Target, a DUF2922 domain-containing protein from Bacillaceae: MKTLELIFLNEMGRQAKLVVDEPREDVTEAEITSAMDAIIASGVFTTNGGNYVTKHSAKVIERTETVFEMAE

Starting nanobody (VHH): QVQLVESGGGLVQAGGSLRLSCAASGSSSAISVAGWYRQAPGKERELVAAILSEETKEYADSVKGRFTISRDNAKNTVYLQMNSLKPEDTAVYYCNFLRVLRDYGRVRTPDYWGKGTPVTVSS

This is the structural model for those sequences.
């Protein structure tokens, strides 16, 4: 299971992130940059420290699980 | 190109519930923000709710606690569950996907609006 974290600075200069579950496998840096710019321009999302104003970074996080079932 | 089809509107008494659906056809963007907007007669269109992911949603203050936005990525569909409806919620409801595409000189207001789905809440 993969998630994409979009990391911004808000109006107070603090890091804030938005999360996208199950990003497309072939997502490009250009698409990520464009999405972050559109999110900033739209002003739709806010934080306690103001709107998202500056792009900081983005990262893909992959989580895997190994299940050990316990007989009684 | 994305085509948007809103459905689920209608007439309902105050206190009632409706669930709106918006299906988008065509290739999905790698990243998209889906939103529900509404426009009452004589008023400007306003944001009701937006969703990037289940962990990232925004609501207008007037609908917090009553409306829930959700999305089914497999069906490329966004939903708005509207509970505890009030006459003030009467409007035409529109869905929109903020275009999250490559940087190619696009028209800034390229948002395509369908006909919307009318919601009337009687007292």
């Amino acid at each position: 299971m993969k998630t994409l974290e979009l990391i911004f600075l808000n109006e107070m200069g603090r890091q804030a992130k938005l999360v996208v579950d199950e990003p497309r496998e072939d997502v490009t840096e250009a698409e990520i940059t464009s999405a972050m710019d559109a999110i900033i321009a739209s002003g739709v999302f806010t934080t306690n420290g103001g709107n998202y104003v500056t792009k900081h970074s983005a990262k893909v996080i992959e989580r895997t699980e190994t299940v050990f079932e316990m007989a009684e | 190109q994305v085509q948007l089809v809103e459905s689920g509107g209608g007439l309902v008494q105050a206190g009632g519930s409706l669930r709106l659906s918006c299906a988008a056809s065509g290739s999905s963007s790698a990243i998209s923000v889906a939103g529900w907007y509404r426009q009452a007669p004589g008023k400007e269109r306003e944001l009701v709710a937006a969703i990037l992911s289940e962990e990232t949603k925004e609501y207008a203050d007037s609908v917090k606690g009553r409306f829930t936005i959700s999305r089914d990525n497999a069906k490329n569909t966004v939903y708005l569950q509207m509970n505890s409806l009030k006459p003030e919620d009467t409007a035409v409801y529109y869905c929109n996907f903020l275009r999250v595409l490559r940087d190619y000189g696009r028209v800034r207001t390229p948002d395509y609006w369908g006909k919307g789905t009318p919601v009337t809440v009687s007292s």

The site comprised target strand residues Leu4, Leu6 and Lys17 to Asp21, a helical stretch from Ala30 to Ile39, and loop residues including Arg24, Val44 and Phe45. Numbering is sequential along each chain, not by an antibody scheme. Initially, the binder's CDR2 lay against the strand and Phe45, while CDR1 and CDR3 touched the helix. All structures, and all gains and losses in binding, were computational estimates rather than measurements. Each design was made from, and compared with, the best so far, called the parent. Substitutions always refer to the binder.

The first design combined Ala30 to Asn, Leu52 to Ile and Val100 to Asp, and the predicted result was a loss of binding. No reliable pose emerged. In the parent, Ala30 (CDR1) only grazed the target, but Leu52 (CDR2) packed against target Leu18, Val20 and Phe45, and Val100 (CDR3) against target Ala35. Altered branching or a new carboxylate could have disturbed these nonpolar contacts.

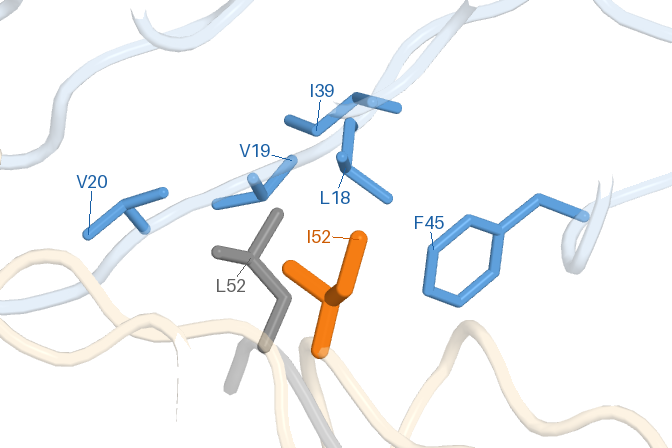
Leu52 to Ile near target Leu18, Val20 and Phe45, with the old side chain in gray, the new in orange and target residues in blue. Throughout, dashed lines are the polar contacts of just the one model drawn; only those that persist from model to model count as bonds in the text.

With Ser53 to Lys and Asp103 to Ala, the modelled interaction was weakened, and the binder could not be placed with confidence. Ser53 (CDR2) had hydrogen-bonded to the backbone of target Val19, a short-range bond that a long lysine would probably not reproduce. Asp103 (CDR3) had made no steady contact.

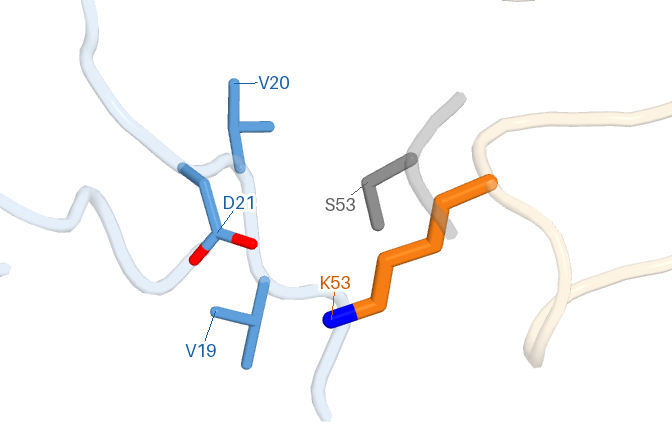
Ser53 to Lys beside target Val19, Val20 and Asp21.

Introducing Ser53 to Ile, Glu55 to Met and Arg102 to Ser gave looser predicted binding and an uncertain pose. Methionine removed a negative charge near target Asp21, but isoleucine lacked the hydroxyl that had bonded to target Val19, which may have mattered more. Arg102 (CDR3) had only brushed target Glu31.

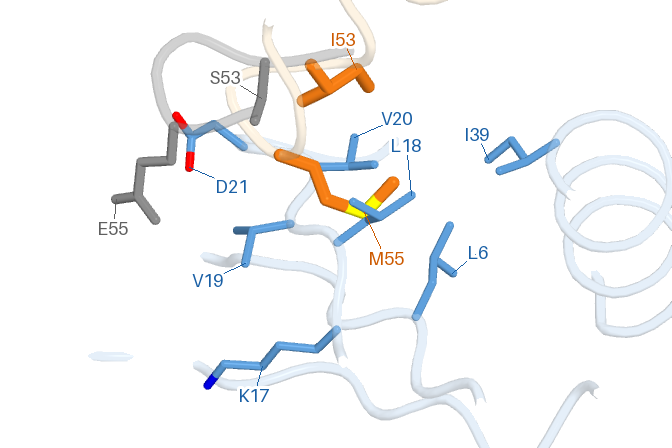
Glu55 to Met and Ser53 to Ile, overlaid on the parent's pose, near target Val19 and Asp21.

For Ile31 to Asn, Val100 to Glu and Asp103 to Leu, the computed interface was worse than the parent's. No dependable arrangement was found. Ile31 (CDR1) had rested on target Leu4, Ile32 and Ala35, with Val100 also on that alanine, so two polar groups plausibly suited this hydrophobic patch poorly.

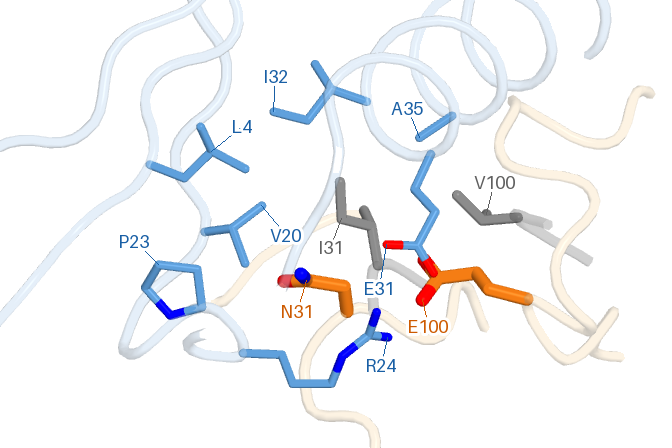
Ile31 to Asn and Val100 to Glu, overlaid on the parent's pose, near target Leu4, Ile32 and Ala35.

Once Leu52 to Asn and Leu101 to Trp were introduced, the nanobody became a weaker predicted binder, with no well-defined pose. Asparagine offered an amide where leucine had covered target Leu18, Val20 and Phe45. Leu101 had no steady contact, although a bulky indole could have affected CDR3 itself.

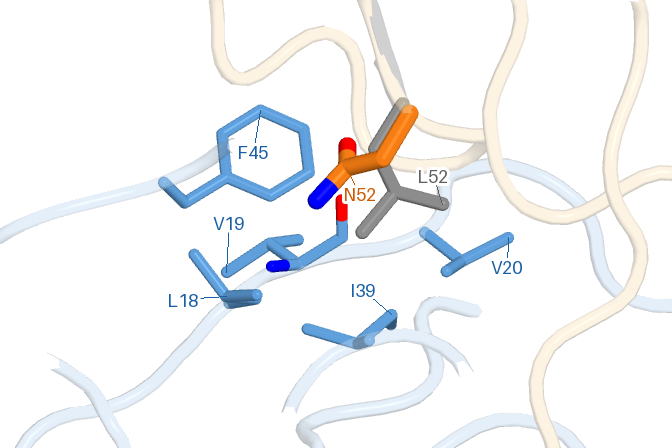
Leu52 to Asn, overlaid on the parent's pose, near target Leu18, Val20 and Phe45.

The design with Ser29 to Tyr, Leu52 to His and Glu58 to Ile showed a predicted loss relative to the parent. Its placement was unresolved. Histidine brought a polar ring to the same hydrophobic cluster, while the other substitutions altered a marginal CDR1 contact with target Arg24 and CDR2 packing on target Val44 and Phe45.

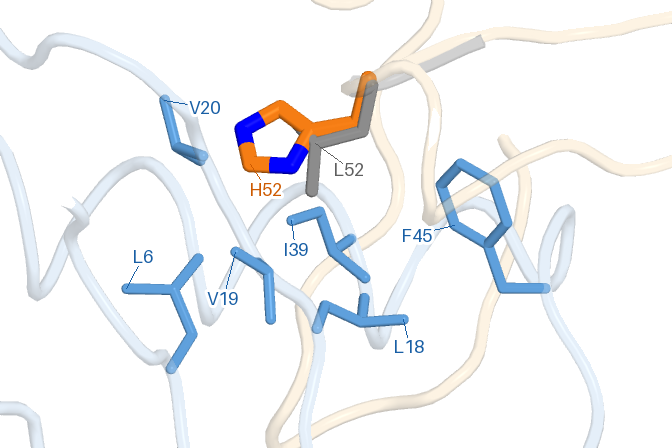
Leu52 to His, overlaid on the parent's pose, near target Leu18, Val20 and Phe45.

With Ile31 to Leu and Glu58 to Gln, the modelled interaction was greatly strengthened. Leu31 kept the isoleucine's contacts and also reached target Leu6. Gln58 stayed on target Phe45 but left Val44. Binder Ala30 gained packing on target Arg24 and a backbone hydrogen bond to target Glu31, and Glu55 bonded to the backbone of target Asp21, while Val100 left target Ala35. Fuller packing or removal of a charge beside nonpolar residues could have helped. Both substitutions were carried forward.

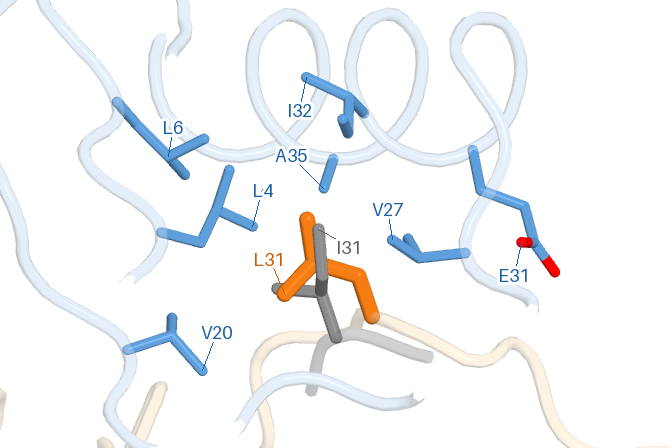
Ile31 to Leu among target Leu4, Leu6, Ile32 and Ala35.

Introducing Ile51 to Leu, Leu52 to Phe and Leu98 to Ile gave much looser predicted binding, without a trustworthy pose. Ile51 had scarcely touched target Phe45, and Leu98 (CDR3) had packed on target Ser42 and Val44. All three replacements were hydrophobic, suggesting that shape mattered too, perhaps the bulk of the ring at position 52.

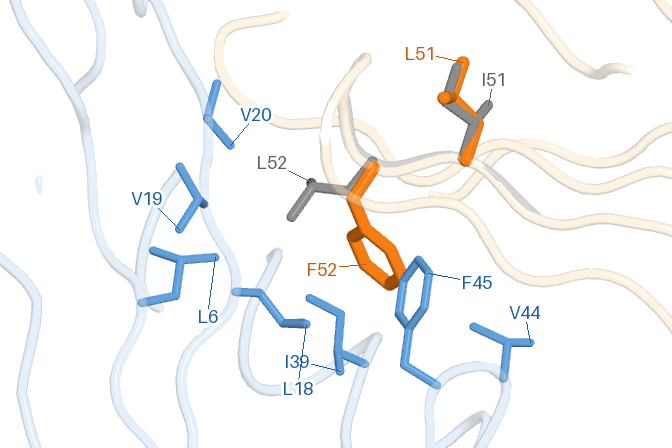
Leu52 to Phe and Ile51 to Leu, overlaid on the parent's pose, near target Leu18, Val20 and Phe45.

For Ser29 to Gln, Val100 to Thr and Arg102 to Phe, the computed interface was far worse, and the binding geometry was unclear. In this parent, Val100 lay against target Ser34, Asp37 and Ala38, and Arg102 formed a salt bridge with that aspartate, which phenylalanine could not replace. Ser29 had been peripheral.

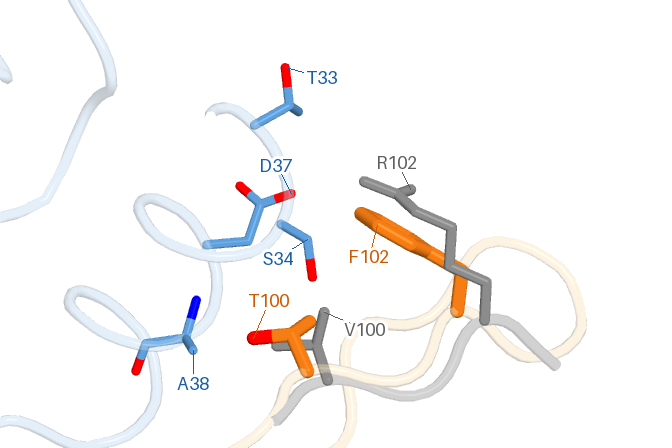
Val100 to Thr and Arg102 to Phe near target Ser34, Asp37 and Ala38.

Once Ser29 to Ala, Ala30 to Val and Thr56 to Asn were introduced, the nanobody became a weaker predicted binder. Its pose shifted. Like threonine, Asn56 (CDR2) bonded to the backbone of target Val19, and it added a bond to the Lys17 backbone but left Phe45. Val30 packed on target Glu31, losing alanine's hydrogen bond there and its packing on target Arg24 and Val27. Leu31 came off target Leu4 and Ile32. These losses apparently outweighed the new contacts, including a bond from Gln58 to the backbone of target Thr46.

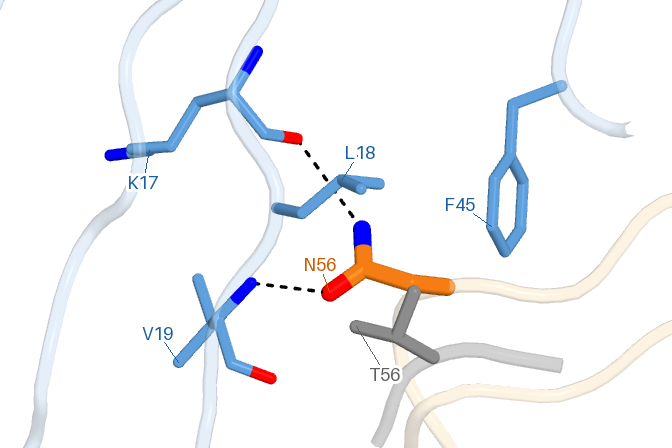
Thr56 to Asn beside target Lys17, Leu18, Val19 and Phe45.

Leu101 to Gly was examined alone, and the result was a large predicted loss, with no credible pose. Leu101 had no steady target contact, so contacts did not explain this. Glycine may have changed the conformations available to CDR3.

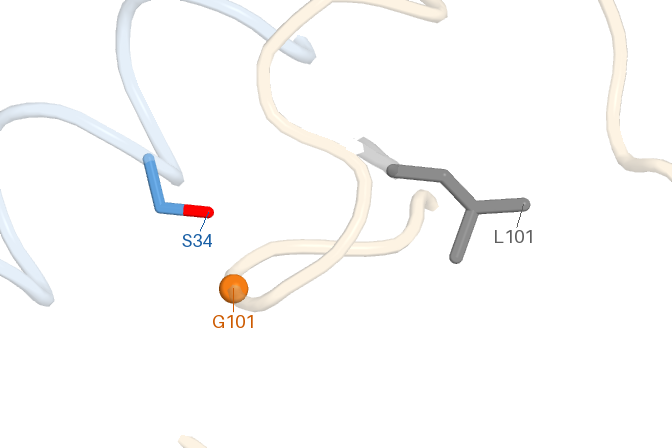
Leu101 to Gly, overlaid on the parent's pose, near target Ser34.

With Ile51 to Val, Leu52 to Gln and Arg102 to Lys, the modelled interaction was greatly weakened and the orientation undetermined. Glutamine placed a polar group against target Leu18, Val20 and Phe45. Lysine kept the positive charge, though not necessarily the geometry, of the salt bridge to target Asp37.

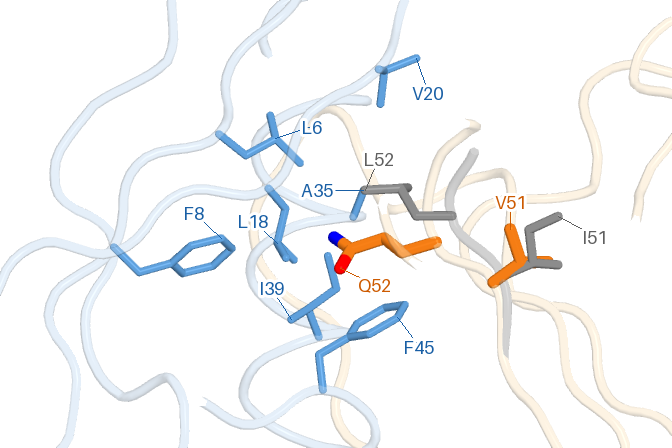
Leu52 to Gln and Ile51 to Val, overlaid on the parent's pose, near target Leu18, Val20 and Phe45.

Introducing Leu31 to Ala, Leu52 to Phe and Arg102 to Leu gave much looser predicted binding. The model settled on no clear complex. Alanine was probably too short to span target Leu4, Leu6, Ile32 and Ala35, phenylalanine could have crowded the strand, and leucine could not pair with target Asp37.

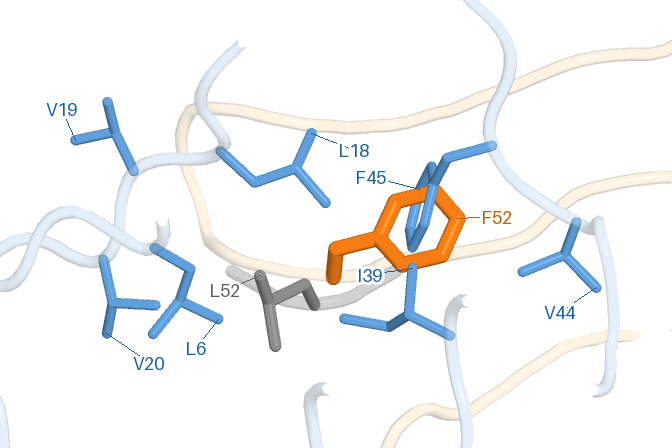
Leu52 to Phe, overlaid on the parent's pose, near target Leu18, Val20 and Phe45.

For Ala30 to Leu, Ile51 to Arg and Leu52 to Ile, the computed interface was far worse than the parent's, and the pose was unreliable. Binder Ala30 had fitted against target Arg24 and Val27, perhaps leaving little room for leucine. The other substitutions added a charge to CDR2 and reshaped its main hydrophobic contact.

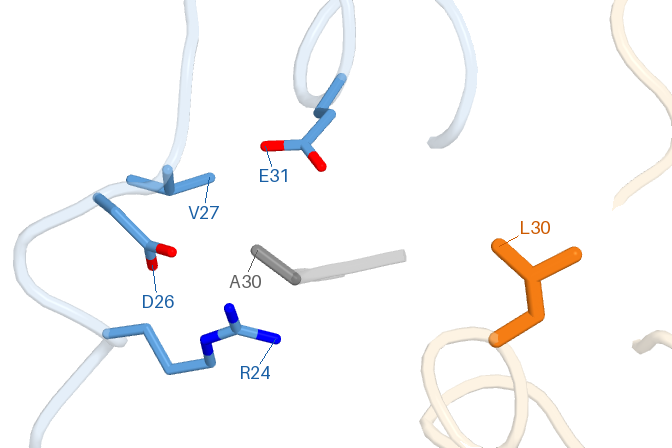
Ala30 to Leu, overlaid on the parent's pose, near target Arg24, Val27 and Glu31.

Once Leu31 to Ile, Thr56 to Ser and Leu101 to Gly were introduced, the nanobody became a tighter predicted binder. Ile31 touched target Ile32 and Ala35 but not Leu4 or Leu6. Ser56 kept the bond to target Val19 and the packing on Leu18, while leaving Phe45. Leu52 moved from target Phe45 to Val19, and Gln58 gained hydrogen bonds to the backbone and side chain of target Thr46, although binder Ala30 lost its bond to target Glu31. The smaller serine may have let CDR2 settle differently. Gly101 made no steady contact, and since it had been unfavorable alone, its effect appeared to depend on the accompanying changes. All three were carried forward.

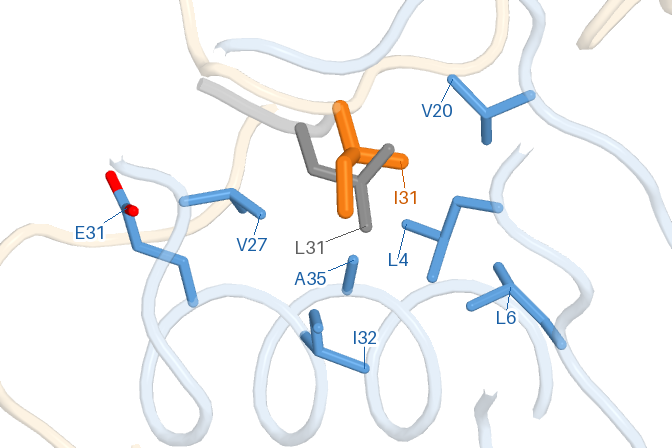
Leu31 to Ile near target Leu4, Leu6, Ile32 and Ala35.

Glu55 to Arg was examined next, and the result was a predicted loss. Arginine replaced the like-charge pairing with target Asp21 by a salt bridge and still packed on target Val19. Leu52 lost contact with that valine, while Ile31 gained target Val27. These changes did not clearly explain the outcome, but an exposed salt bridge often gains little over the hydration it replaces.

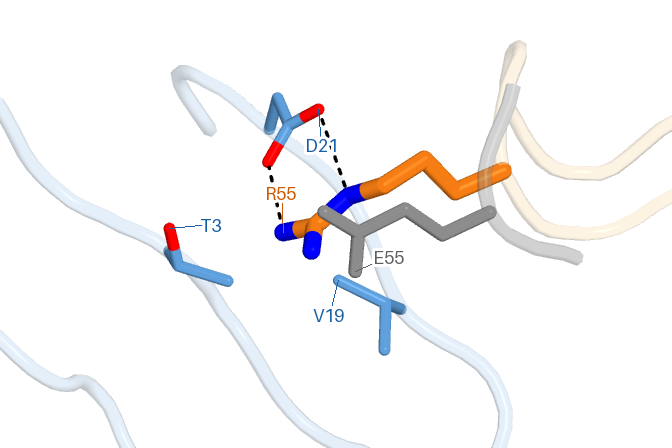
Glu55 to Arg beside target Thr3, Val19 and Asp21.

With Asp111 to Asn, the modelled interaction was strengthened. Neither residue made steady target contact, but Arg102 gained packing on target Thr28 and a backbone hydrogen bond to target Glu31. Removing the charge may have repositioned CDR3, or lessened repulsion from an acidic target. The substitution was carried forward.

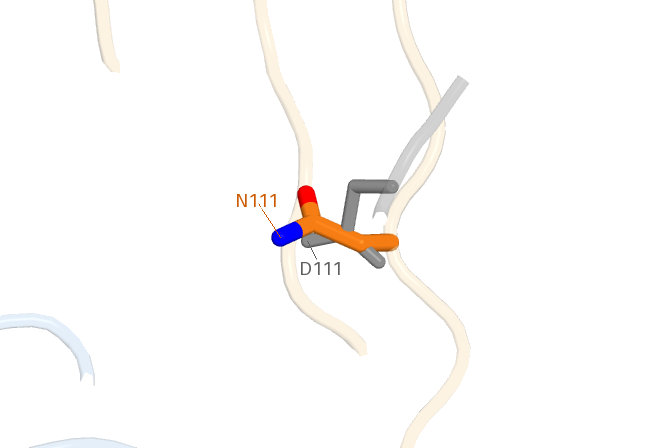
Asp111 to Asn, with no target residue close enough to be drawn.

Introducing Ser56 to Val gave much looser predicted binding. Valine packed on target Leu18, Val19 and Phe45, but could not make the backbone hydrogen bond to Val19 that serine, threonine and asparagine had all formed. Leu52 regained target Phe45, yet both it and Glu55 lost target Val19. The extra nonpolar contact apparently did not compensate for the missing bond.

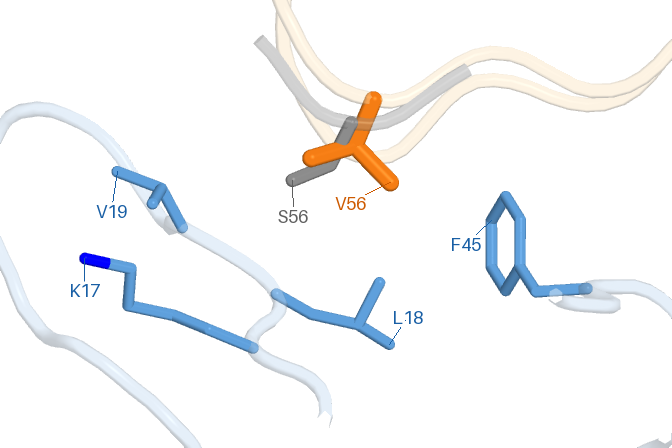
Ser56 to Val beside target Leu18, Val19 and Phe45.

For Ser29 to Gly, Leu52 to Pro and Glu55 to Asp, the computed interface was far worse, with no convincing pose. Proline would restrict the CDR2 backbone and offer less side chain to target Leu18, Val19 and Val20. Aspartate shortened the residue packed on target Val19 while keeping its charge near Asp21. Ser29 had only skimmed target Arg24.

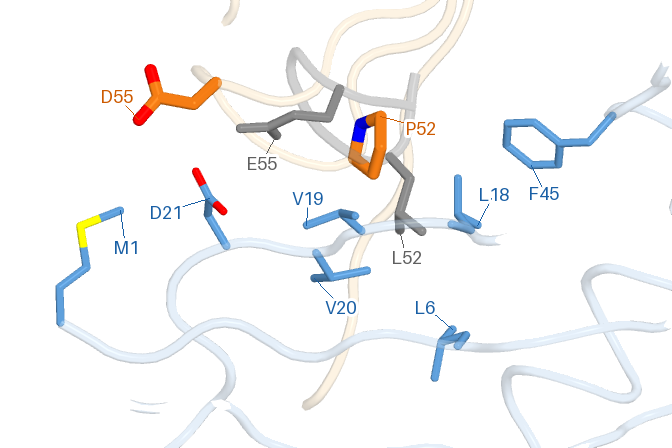
Leu52 to Pro and Glu55 to Asp, overlaid on the parent's pose, near target Leu18, Val19, Val20 and Asp21.

The best design overall differed from the start by Thr56 to Ser, Glu58 to Gln, Leu101 to Gly and Asp111 to Asn. It was predicted to bind far better, with a confidently modelled interface.

Final sequence: QVQLVESGGGLVQAGGSLRLSCAASGSSSAISVAGWYRQAPGKERELVAAILSEESKQYADSVKGRFTISRDNAKNTVYLQMNSLKPEDTAVYYCNFLRVGRDYGRVRTPNYWGKGTPVTVSS

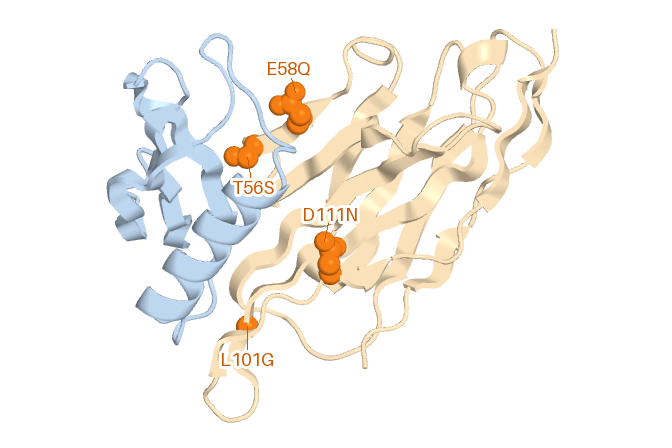
The final complex, with the target in pale blue, the binder in pale orange and side chains differing from the start as orange spheres.

The predictions favored a CDR2 combining hydrophobic packing with short hydrogen bonds: Leu52 against target Leu18 to Val20, the hydroxyls of Ser53 and Ser56 on the backbone of target Val19, and a neutral Gln58 on target Phe45 and Thr46. Every design replacing Leu52 or Ser53 fared worse, although always with other substitutions present. Isoleucine or leucine at binder position 31 suited the patch around target Ile32 and Ala35, and Val33 covered target Ile39 and Phase-adjacent Phe45. In the final CDR3, Leu98 and Val100 lay along the helix, Arg102 formed salt bridges with target Asp26 and Glu31, and asparagine was preferred to aspartate at position 111.

The predictions argued against exchanging the hydroxyl at binder position 56 for valine, and against arginine at position 55 despite its complementary charge. Less directly, they disfavored polar residues at positions 31, 52 and 100 and larger ones at position 30. Glycine at position 101 was favorable only as part of a combination, so even residues without target contacts needed to be judged in context.